The starting design was a nanobody modelled against a cadherin domain of human protocadherin gamma-A1. Its CDR3 ran along a strand near the beginning of the domain, while CDR1 and CDR2 rested on a neighbouring patch. All effects on binding described here, like the structures themselves, came from computational prediction and not from experiment.

Target sequence: TQAQYHINVPENVPLGTQLLMVNATDPDEGANGEVTYSFHNVDHRVAQIFRLDSYTGEISNKEPLDFEEYKMYSMEVQAQDGAGLMAKVKVLIKVLDVNDNAPEV

Starting nanobody sequence: QVQLVESGGGLVQPGGSLRLSCAASGSSSSVYSEGWYRQAPGEQRESVASMFNGKRIRYADSVKGRFTISRDNAKNTVALQMNSLKPEDTAVYYCHAIIREDGIYDFYWGQGTQVTVSS

Backbone model:
């Protein structure tokens, strides 16, 4: 299954917030359902901010999100099964600015 | 717009039980993820229990066998039954949900409810 994830996340989420559990496997390939997840071609800053659990595909933040630094994070997650087959999932994390204190609404 | 409201927190003696409930208001037609997190003062947030896409339930090792997450679809609530409570379970407990609508996932967050386990 070709999956693409787009999630809107407030910048003030606490550290360790579980954002997504990525699934890059094809259900029709059920005999090789166990996979290992890893980041593919991600920039060093993305790898510092986000944790990816290689067994579950869970993505969480290990550093604060900062709307002023990045308004959106883009990354690819790769899944490899025991037979060596590879699948990729694109993940877009849009950071929402929660400091909307403008009085002129 | 979706709002999450927790209830059921409080003070309990070690060995006791509490049941937390999280009610959602607004649209919830495509719930992707729901669960409970906790944070003790001075500590990092810890996932307690989560349920992804209705199929995968996970518990933290520290609560496995003592806590149970469940969902009441008719009331659109998710609950956390906490048995055999210990002082180290003392924390603010937050419910959360991720809802998918039109191909986009949105994060929703409760304000938290205090659970205190004290001898």
């Amino acid at each position: 299954t070709q999956a693409q994830y787009h999630i809107n996340v407030p910048e003030n989420v606490p550290l360790g917030t579980q954002l997504l559990m990525v699934n890059a496997t094809d259900p029709d390939e059920g005999a090789n359902g166990e996979v290992t997840y890893s980041f593919h071609n991600v920039d060093h800053r993305v790898a510092q901010i986000f944790r990816l659990d290689s067994y579950t595909g869970e993505i969480s933040n290990k550093e604060p999100l900062d709307f002023e630094e990045y308004k959106m994070y883009s990354m690819e997650v790769q899944a490899q099964d025991g037979a060596g087959l590879m699948a990729k999932v694109k993940v877009l994390i849009k950071v929402l600015d929660v400091n909307d204190n403008a009085p002129e609404v | 717009q979706v709002q999450l409201v927790e209830s059921g927190g409080g003070l309990v003696q070690p060995g006791g039980s509490l049941r937390l409930s999280c009610a959602a208001s607004g649209s919830s037609s495509s719930v992707y993820s729901e669960g409970w997190y906790r944070q003790a003062p001075g500590e990092q947030r810890e996932s307690v229990a989560s349920m992804f896409n209705g199929k995968r339930i996970r518990y933290a090792d520290s609560v496995k066998g003592r806590f149970t997450i469940s969902r009441d679809n008719a009331k659109n609530t998710v609950a956390l039954q906490m048995n055999s409570l210990k002082p180290e379970d003392t924390a603010v407990y937050y419910c959360h949900a991720i809802i998918r609508e039109d191909g986009i996932y949105d994060f929703y967050w409760g304000q938290g409810t205090q659970v205190t386990v004290s001898s």

Residues are numbered sequentially along each chain, without an antibody scheme. In CDR3, Tyr105 paired its backbone with those of target His6 and Asn8 and lay against target Tyr5 and Ile7. Binder Asp106 hydrogen-bonded to target Asn8, Ile98 met target Ile7 and Leu19, and Phe107 covered target Pro10, Val13 and Thr17. Tyr32 of CDR1 and Phe52 and Arg56 of CDR2 gathered around target Leu20 and Met21. Binder Arg58 contacted target Thr56 and formed a salt bridge with target Glu58, and framework Arg45 touched target Pro14. Each candidate was built from, and compared with, the best design so far, called the reference.

The first candidate put tyrosine in place of Arg58 and leucine in place of Asp106, and was predicted to destabilize the complex. The old residues had supplied the salt bridge to target Glu58 and hydrogen bonds to target Thr56 and Asn8. The mutant could not be placed reliably, so its contacts were unknown. Tyrosine lacks the charge and a leucine side chain cannot hydrogen-bond, so either mutation may have been costly.

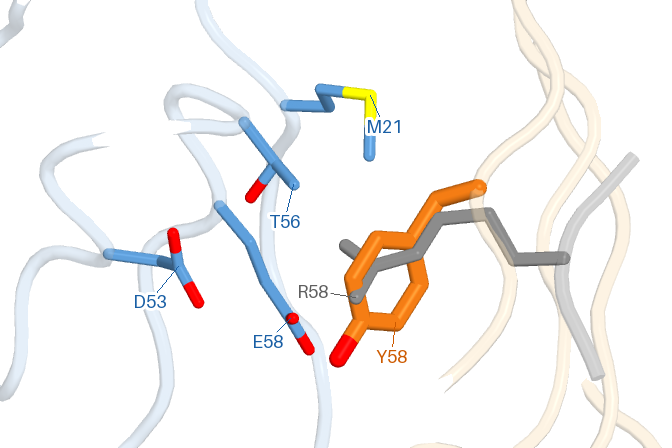
Tyrosine in place of binder Arg58 near target Met21, Asp53, Thr56 and Glu58, with the old side chain gray, the new one orange and the target residues blue. Here and below, any dashes link polar atoms that lie close in one sampled model; some don't hold up in repeat predictions, and the text doesn't count them.

The second candidate carried isoleucine in place of Val31, histidine in place of both Tyr32 and Arg56, and asparagine in place of Asp106. The modelled interface improved, and this became the reference. Tyr32 had touched target Leu20 and hydrogen-bonded to the backbone of Met21, whereas His32 leaned on Met21. His56 gave up the arginine's contact with that methionine, Asn106 kept the hydrogen bond to target Asn8 without a negative charge, and position 31 had no lasting contact in either form. The gain could not be assigned to any one mutation.

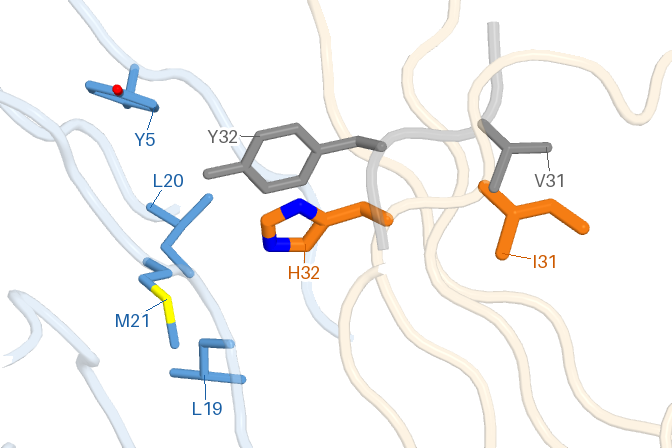
Histidine in place of binder Tyr32 and isoleucine in place of Val31, with target Tyr5, Leu19, Leu20 and Met21.

Next came asparagine in place of Ser33 in CDR1, which was predicted to boost binding and was carried forward. Serine had only grazed target Gln18, but asparagine hydrogen-bonded to it, probably because the longer amide side chain could span the gap. Elsewhere, binder Phe52 gained contact with target Glu58, and binder Trp109 lost contact with target Val13.

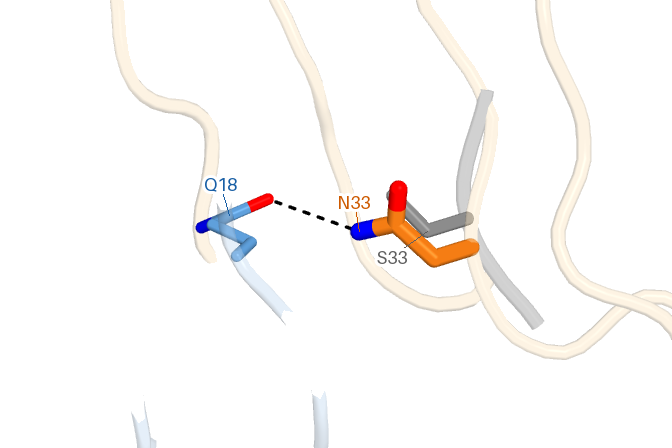
Asparagine in place of binder Ser33, beside target Gln18.

Serine in place of Glu34, the adjacent CDR1 residue, was predicted to be very harmful and was not kept. Neither side chain held a steady contact with the target, and binder Phe107 even gained a backbone hydrogen bond to target Asn8, so the contacts did not explain the result. A residue can matter by supporting the binder's own shape, and Glu34 may have done so.

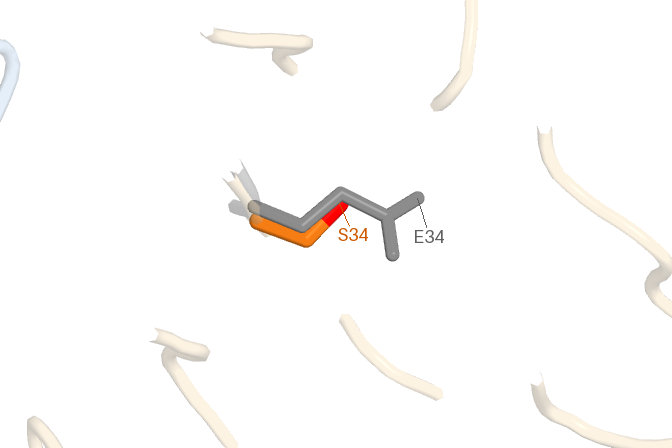
Serine in place of binder Glu34, with no target residue near enough to be drawn.

Serine in place of Glu34 was then combined with leucine in place of Arg100 in CDR3. The predicted effect was negative, though less severe, and the reference stood. Neither position engaged the target before or after. Binder Tyr105 gained contact with target His6 and Phe107 again bonded to the backbone of target Asn8, while Arg58 left target Gln18. These shifts offered no clear cause.

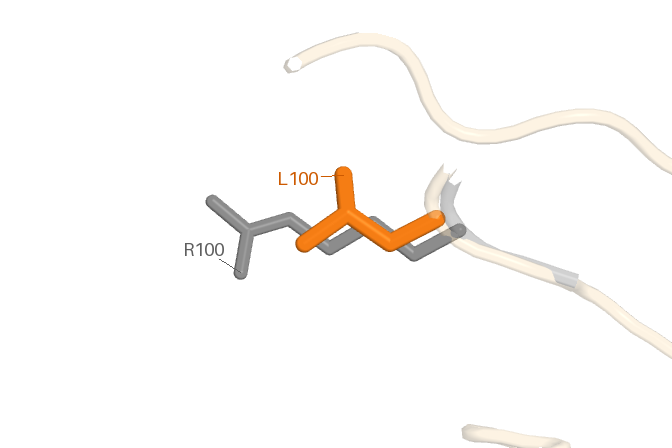
Leucine in place of binder Arg100, with no target residue close enough to show.

The sixth candidate had valine in place of both His32 and Asn106, and threonine in place of both Ser50 and Arg58. It was predicted to diminish binding sharply and was set aside. In the reference, His32 lay against target Leu20, Ser50 hydrogen-bonded to target Gln18, and Asn106 did the same with target Asn8. Arg58 bonded to the backbone of target Gly16 and paired with Glu58. No dependable arrangement emerged for the mutant, plausibly because so many polar partners changed together.

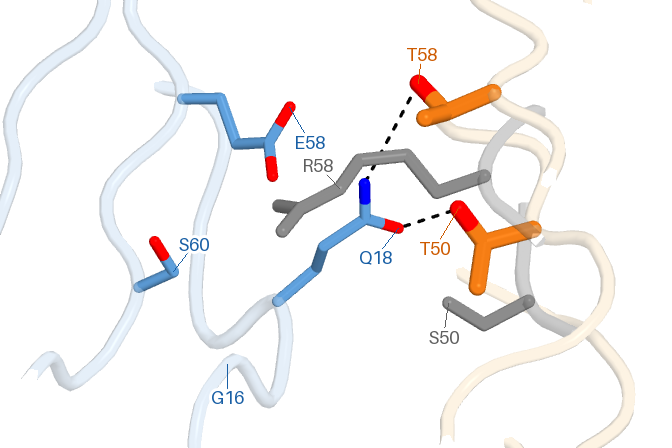
Threonine in place of binder Arg58 and Ser50, with target Gly16, Gln18, Glu58 and Ser60.

Phenylalanine in place of Ser29, together with lysine in place of Asn33, was predicted to stabilize the complex, and both CDR1 mutations entered the reference. Position 29 made no sustained contact either way. Where asparagine had hydrogen-bonded to target Gln18, lysine lay along that residue and bonded to its backbone, while binder Arg58 lost its contact there. Lysine suits such a role because its hydrocarbon stem can pack while its amine donates to a carbonyl. It was therefore the likelier contributor, although the two mutations were not separated.

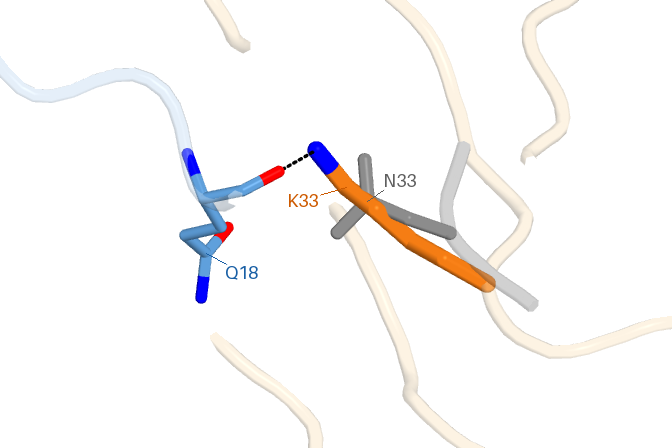
Lysine in place of binder Asn33, beside target Gln18.

The eighth candidate combined serine in place of Lys33, aspartate in place of both Glu34 and Asn53, and leucine in place of Arg100. The modelled interface deteriorated, leaving the reference unchanged. Serine lost the hold on target Gln18, and leucine lost the arginine's faint contact with target Gln2. Positions 34 and 53 stayed off the target. Shortening residue 33 was a reasonable suspect, but position 34 had already proved sensitive without any direct contact.

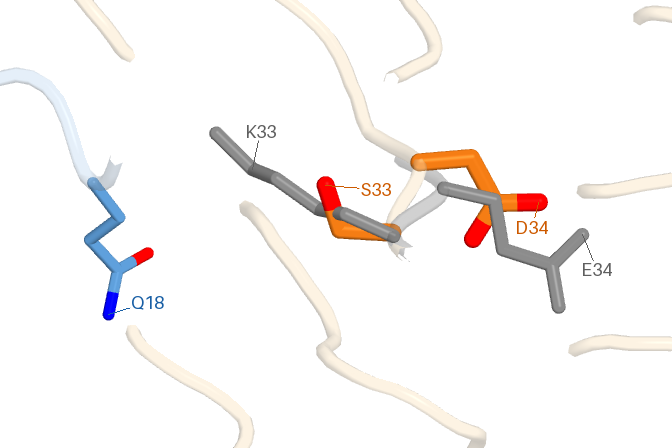
Serine in place of binder Lys33 and aspartate in place of Glu34, with target Gln18.

Another candidate placed leucine at 33 in place of lysine, along with glycine in place of Phe52, glutamine in place of Gly103 and isoleucine in place of Asn106. Its predicted effect was strongly negative, and it was dropped. Leu33 spread over the target from Gln18 to Met21 but lost the backbone hydrogen bond. Gly52 kept none of the ring's contacts with target Gln18, Leu20, Met21 and Glu58. Ile106 merely brushed target Asn8, and position 103 remained marginal at target His6. New contacts, including those of binder Tyr37 and Arg45 with target Pro14, apparently could not make up for the missing ring and hydrogen bonds.

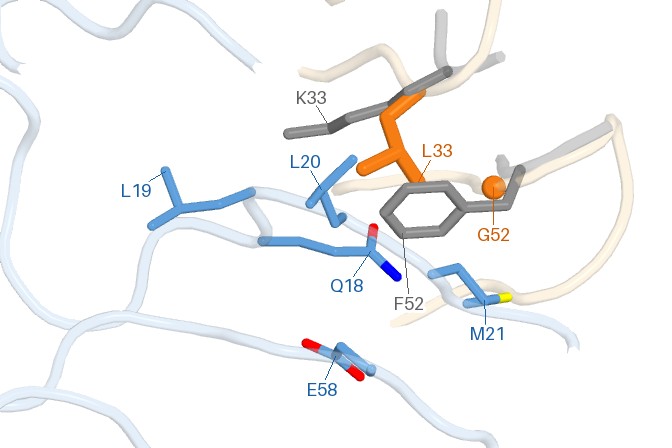
Leucine in place of binder Lys33 and glycine in place of Phe52, with target Gln18, Leu19, Leu20, Met21 and Glu58.

Tyrosine in place of His32, a lone return to the starting residue, was predicted to be harmful, so histidine stayed. Both rings touched target Leu20 and hydrogen-bonded to the backbone of Met21, but only histidine also packed against Met21. With tyrosine, binder Tyr105 lost its contact with target Leu20 as well. This isolated comparison suggested that the smaller ring fitted the patch better.

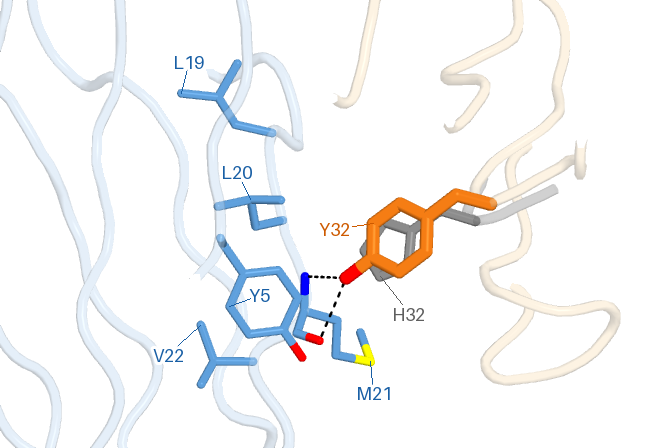
Tyrosine in place of binder His32, among target Tyr5, Leu19, Leu20, Met21 and Val22.

The eleventh candidate introduced phenylalanine in place of Arg58, lysine in place of Arg100, asparagine in place of Tyr105 and glutamine in place of Asn106. Together they were predicted to diminish binding, and none was retained. Phe58 traded the salt bridge with target Glu58 for contact with Met21, and Lys100 no longer skimmed target Gln2. Asn105 preserved the backbone pairing and the contact with target Ile7, and added a bond to the backbone of His6, but lost Tyr5 and Leu20. Gln106 still bonded to target Asn8. Since the strand pairing survived, the lost aromatic packing or salt bridge seemed the more probable cause.

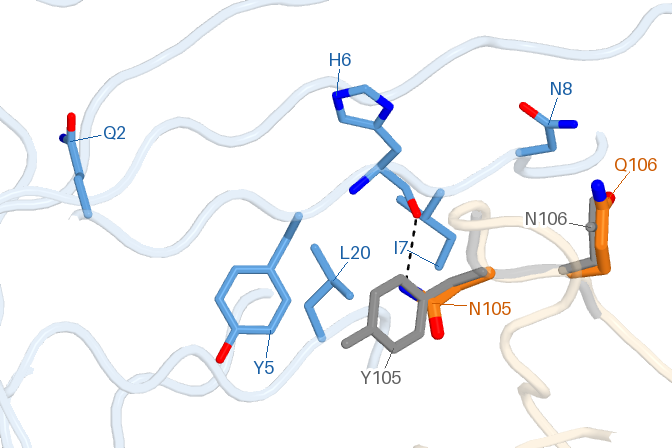
Asparagine in place of binder Tyr105 and glutamine in place of Asn106, with target Tyr5, His6, Ile7, Asn8 and Leu20.

With tyrosine in place of His32, alanine in place of His56, glutamine in place of Tyr105 and arginine in place of Asn106, the next candidate was predicted to destabilize the complex greatly and was discarded. In the reference, the two histidines lay against target Met21, while Tyr105 and Asn106 held the target strand from Tyr5 to Asn8. The mutant's position was too uncertain for new contacts to be read, perhaps because both parts of the interface had been disturbed at once.

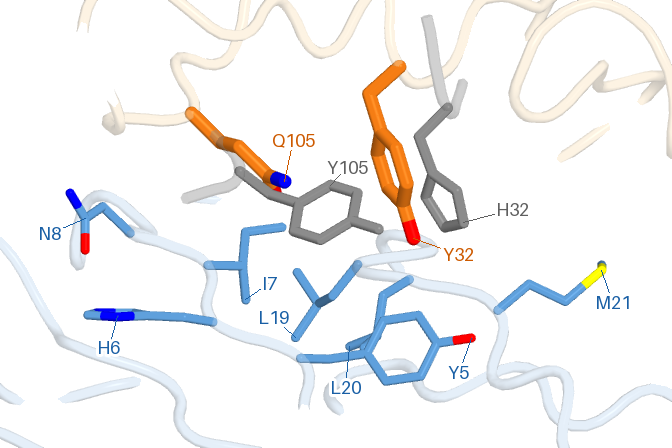
Glutamine in place of binder Tyr105 and tyrosine in place of His32, with target Tyr5 through Asn8 and Leu19 through Met21.

Glutamine in place of Phe52 was tried alone. The modelled interface deteriorated, and phenylalanine remained. Its CDR2 ring had spanned target Gln18, Leu20, Met21 and Glu58, whereas glutamine reached only Met21, although binder Arg58 regained contact with target Gln18. A broad nonpolar face probably covered the leucine and methionine better than a flexible amide, a reading that also fitted the earlier glycine variant.

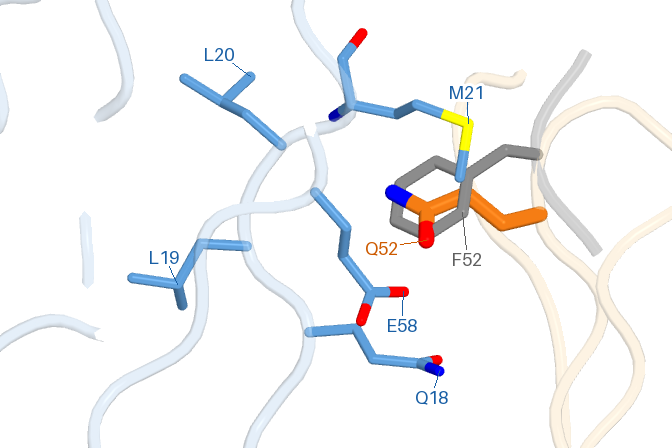
Glutamine in place of binder Phe52, facing target Gln18, Leu19, Leu20, Met21 and Glu58.

The fourteenth candidate used threonine in place of Ser30, glycine in place of Lys33, serine in place of Asn53 and histidine in place of Lys55. This set was predicted to be harmful and was not adopted. Of the old residues only Lys33 had steadily engaged the target, at Gln18, and none of the new ones did. Binder His32 also lost its packing on target Met21, and Phe107 left target Ile7 and Val9, while Arg45 and Arg58 picked up target Pro14 and Gln18, respectively. Removal of the lysine was the simplest explanation, though an unproven one.

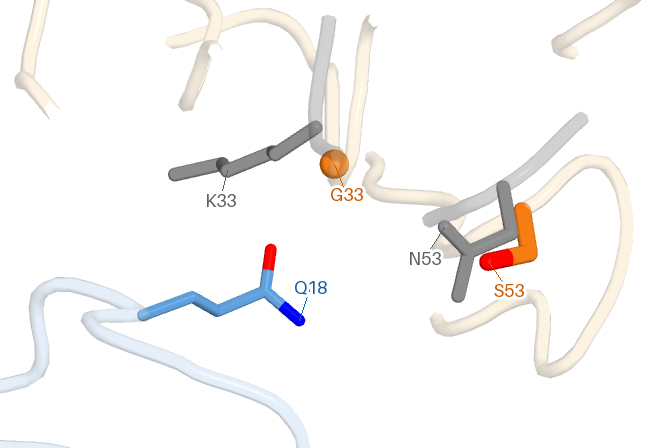
Glycine in place of binder Lys33 and serine in place of Asn53, with target Gln18.

Threonine in place of Ser30 and glycine in place of Lys33 were also tried with glutamate in place of Gly54 and leucine in place of Arg100. The predicted effect was negative, and the reference held. The lysine's grip on target Gln18 and the arginine's light touch on target Gln2 disappeared, while positions 30 and 54 remained out of contact. Binder Ile98 lost target Ile7, although Tyr37, Phe52 and Arg58 gained target Pro14, Leu19 and Gln18, respectively. The result again hinted that residue 33 needed a side chain able to reach the target.

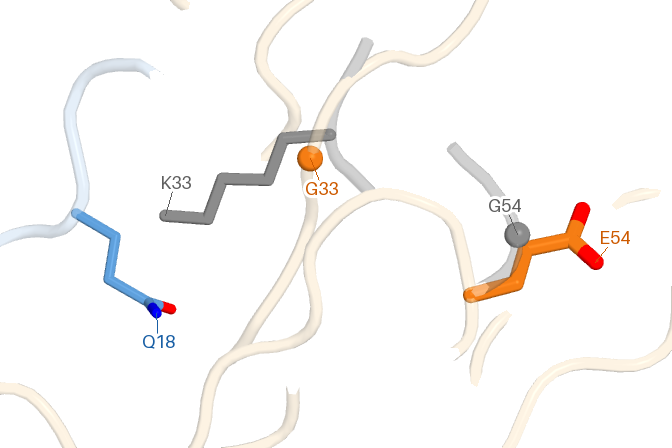
Glycine in place of binder Lys33 and glutamate in place of Gly54, with target Gln18.

The sixteenth candidate had aspartate in place of Ser50, glutamine in place of Gly103, and serine in place of both Ile104 and Phe107. It was predicted to diminish binding severely and was not kept. Ser50 had bonded to target Gln18, and Ile104 had rested on target His6, which Gly103 just reached. Phe107 had covered a largely nonpolar target surface of Ile7, Val9, Pro10, Val13, Thr17 and Leu19. The mutant had no trustworthy placement. A small polar serine was unlikely to replace that ring, but the other mutations may have shared in the loss.

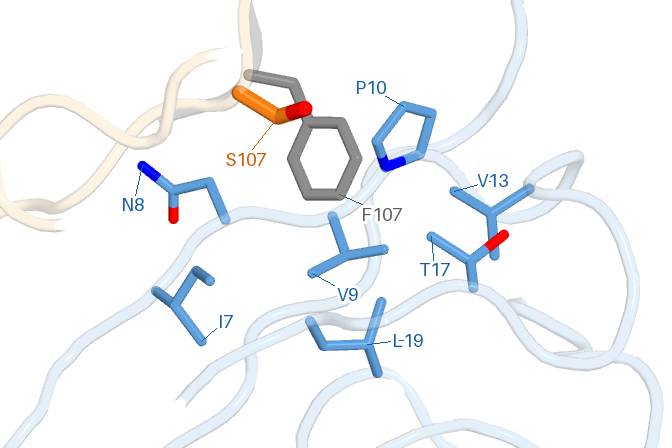
Serine in place of binder Phe107, with target Ile7, Val9, Pro10, Val13, Thr17 and Leu19.

The best design overall was the seventh candidate, which differed from the start by Phe29, Ile31, His32, Lys33, His56 and Asn106. Its interface was modelled with confidence, and the combined predicted effect of its mutations was strongly positive.

Final nanobody sequence: QVQLVESGGGLVQPGGSLRLSCAASGSSFSIHKEGWYRQAPGEQRESVASMFNGKHIRYADSVKGRFTISRDNAKNTVALQMNSLKPEDTAVYYCHAIIREDGIYNFYWGQGTQVTVSS

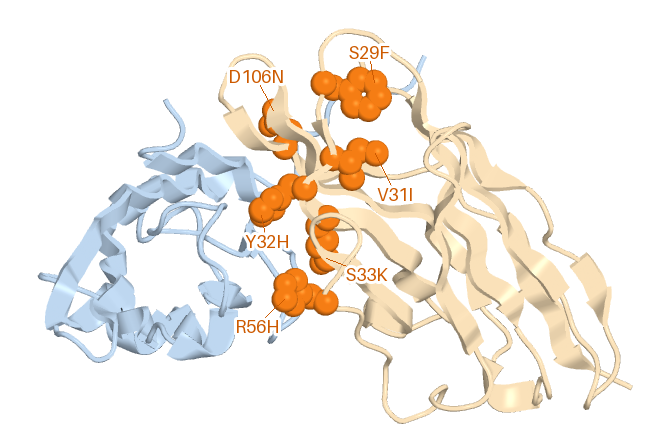
The whole final complex, with the target pale blue, the binder pale orange and the side chains that differ from the start as orange spheres.

Against this target, the predictions favored a binder that combined strand pairing, nonpolar cover and well-placed polar contacts. In CDR3, that meant an aromatic residue at 105 with its backbone paired to target His6 and Asn8, a hydrogen-bonding side chain such as asparagine at 106, isoleucines at 98 and 104, and a large hydrophobic ring at 107. Over target Leu20 and Met21, single mutations supported histidine over tyrosine at binder position 32 and phenylalanine over glutamine at 52, with His56 alongside. Target Gln18 was best served by a long hydrogen-bond donor at binder position 33 together with Ser50, and target Glu58 by the positive charge of Arg58.

The predictions disfavored replacing binder Glu34, even though it lacked a steady target contact. Mostly on the evidence of combined mutations, they also disfavored shrinking residue 33, removing the charge at 58, making 106 nonpolar, and exchanging the rings at 52, 105 or 107 for small or polar side chains.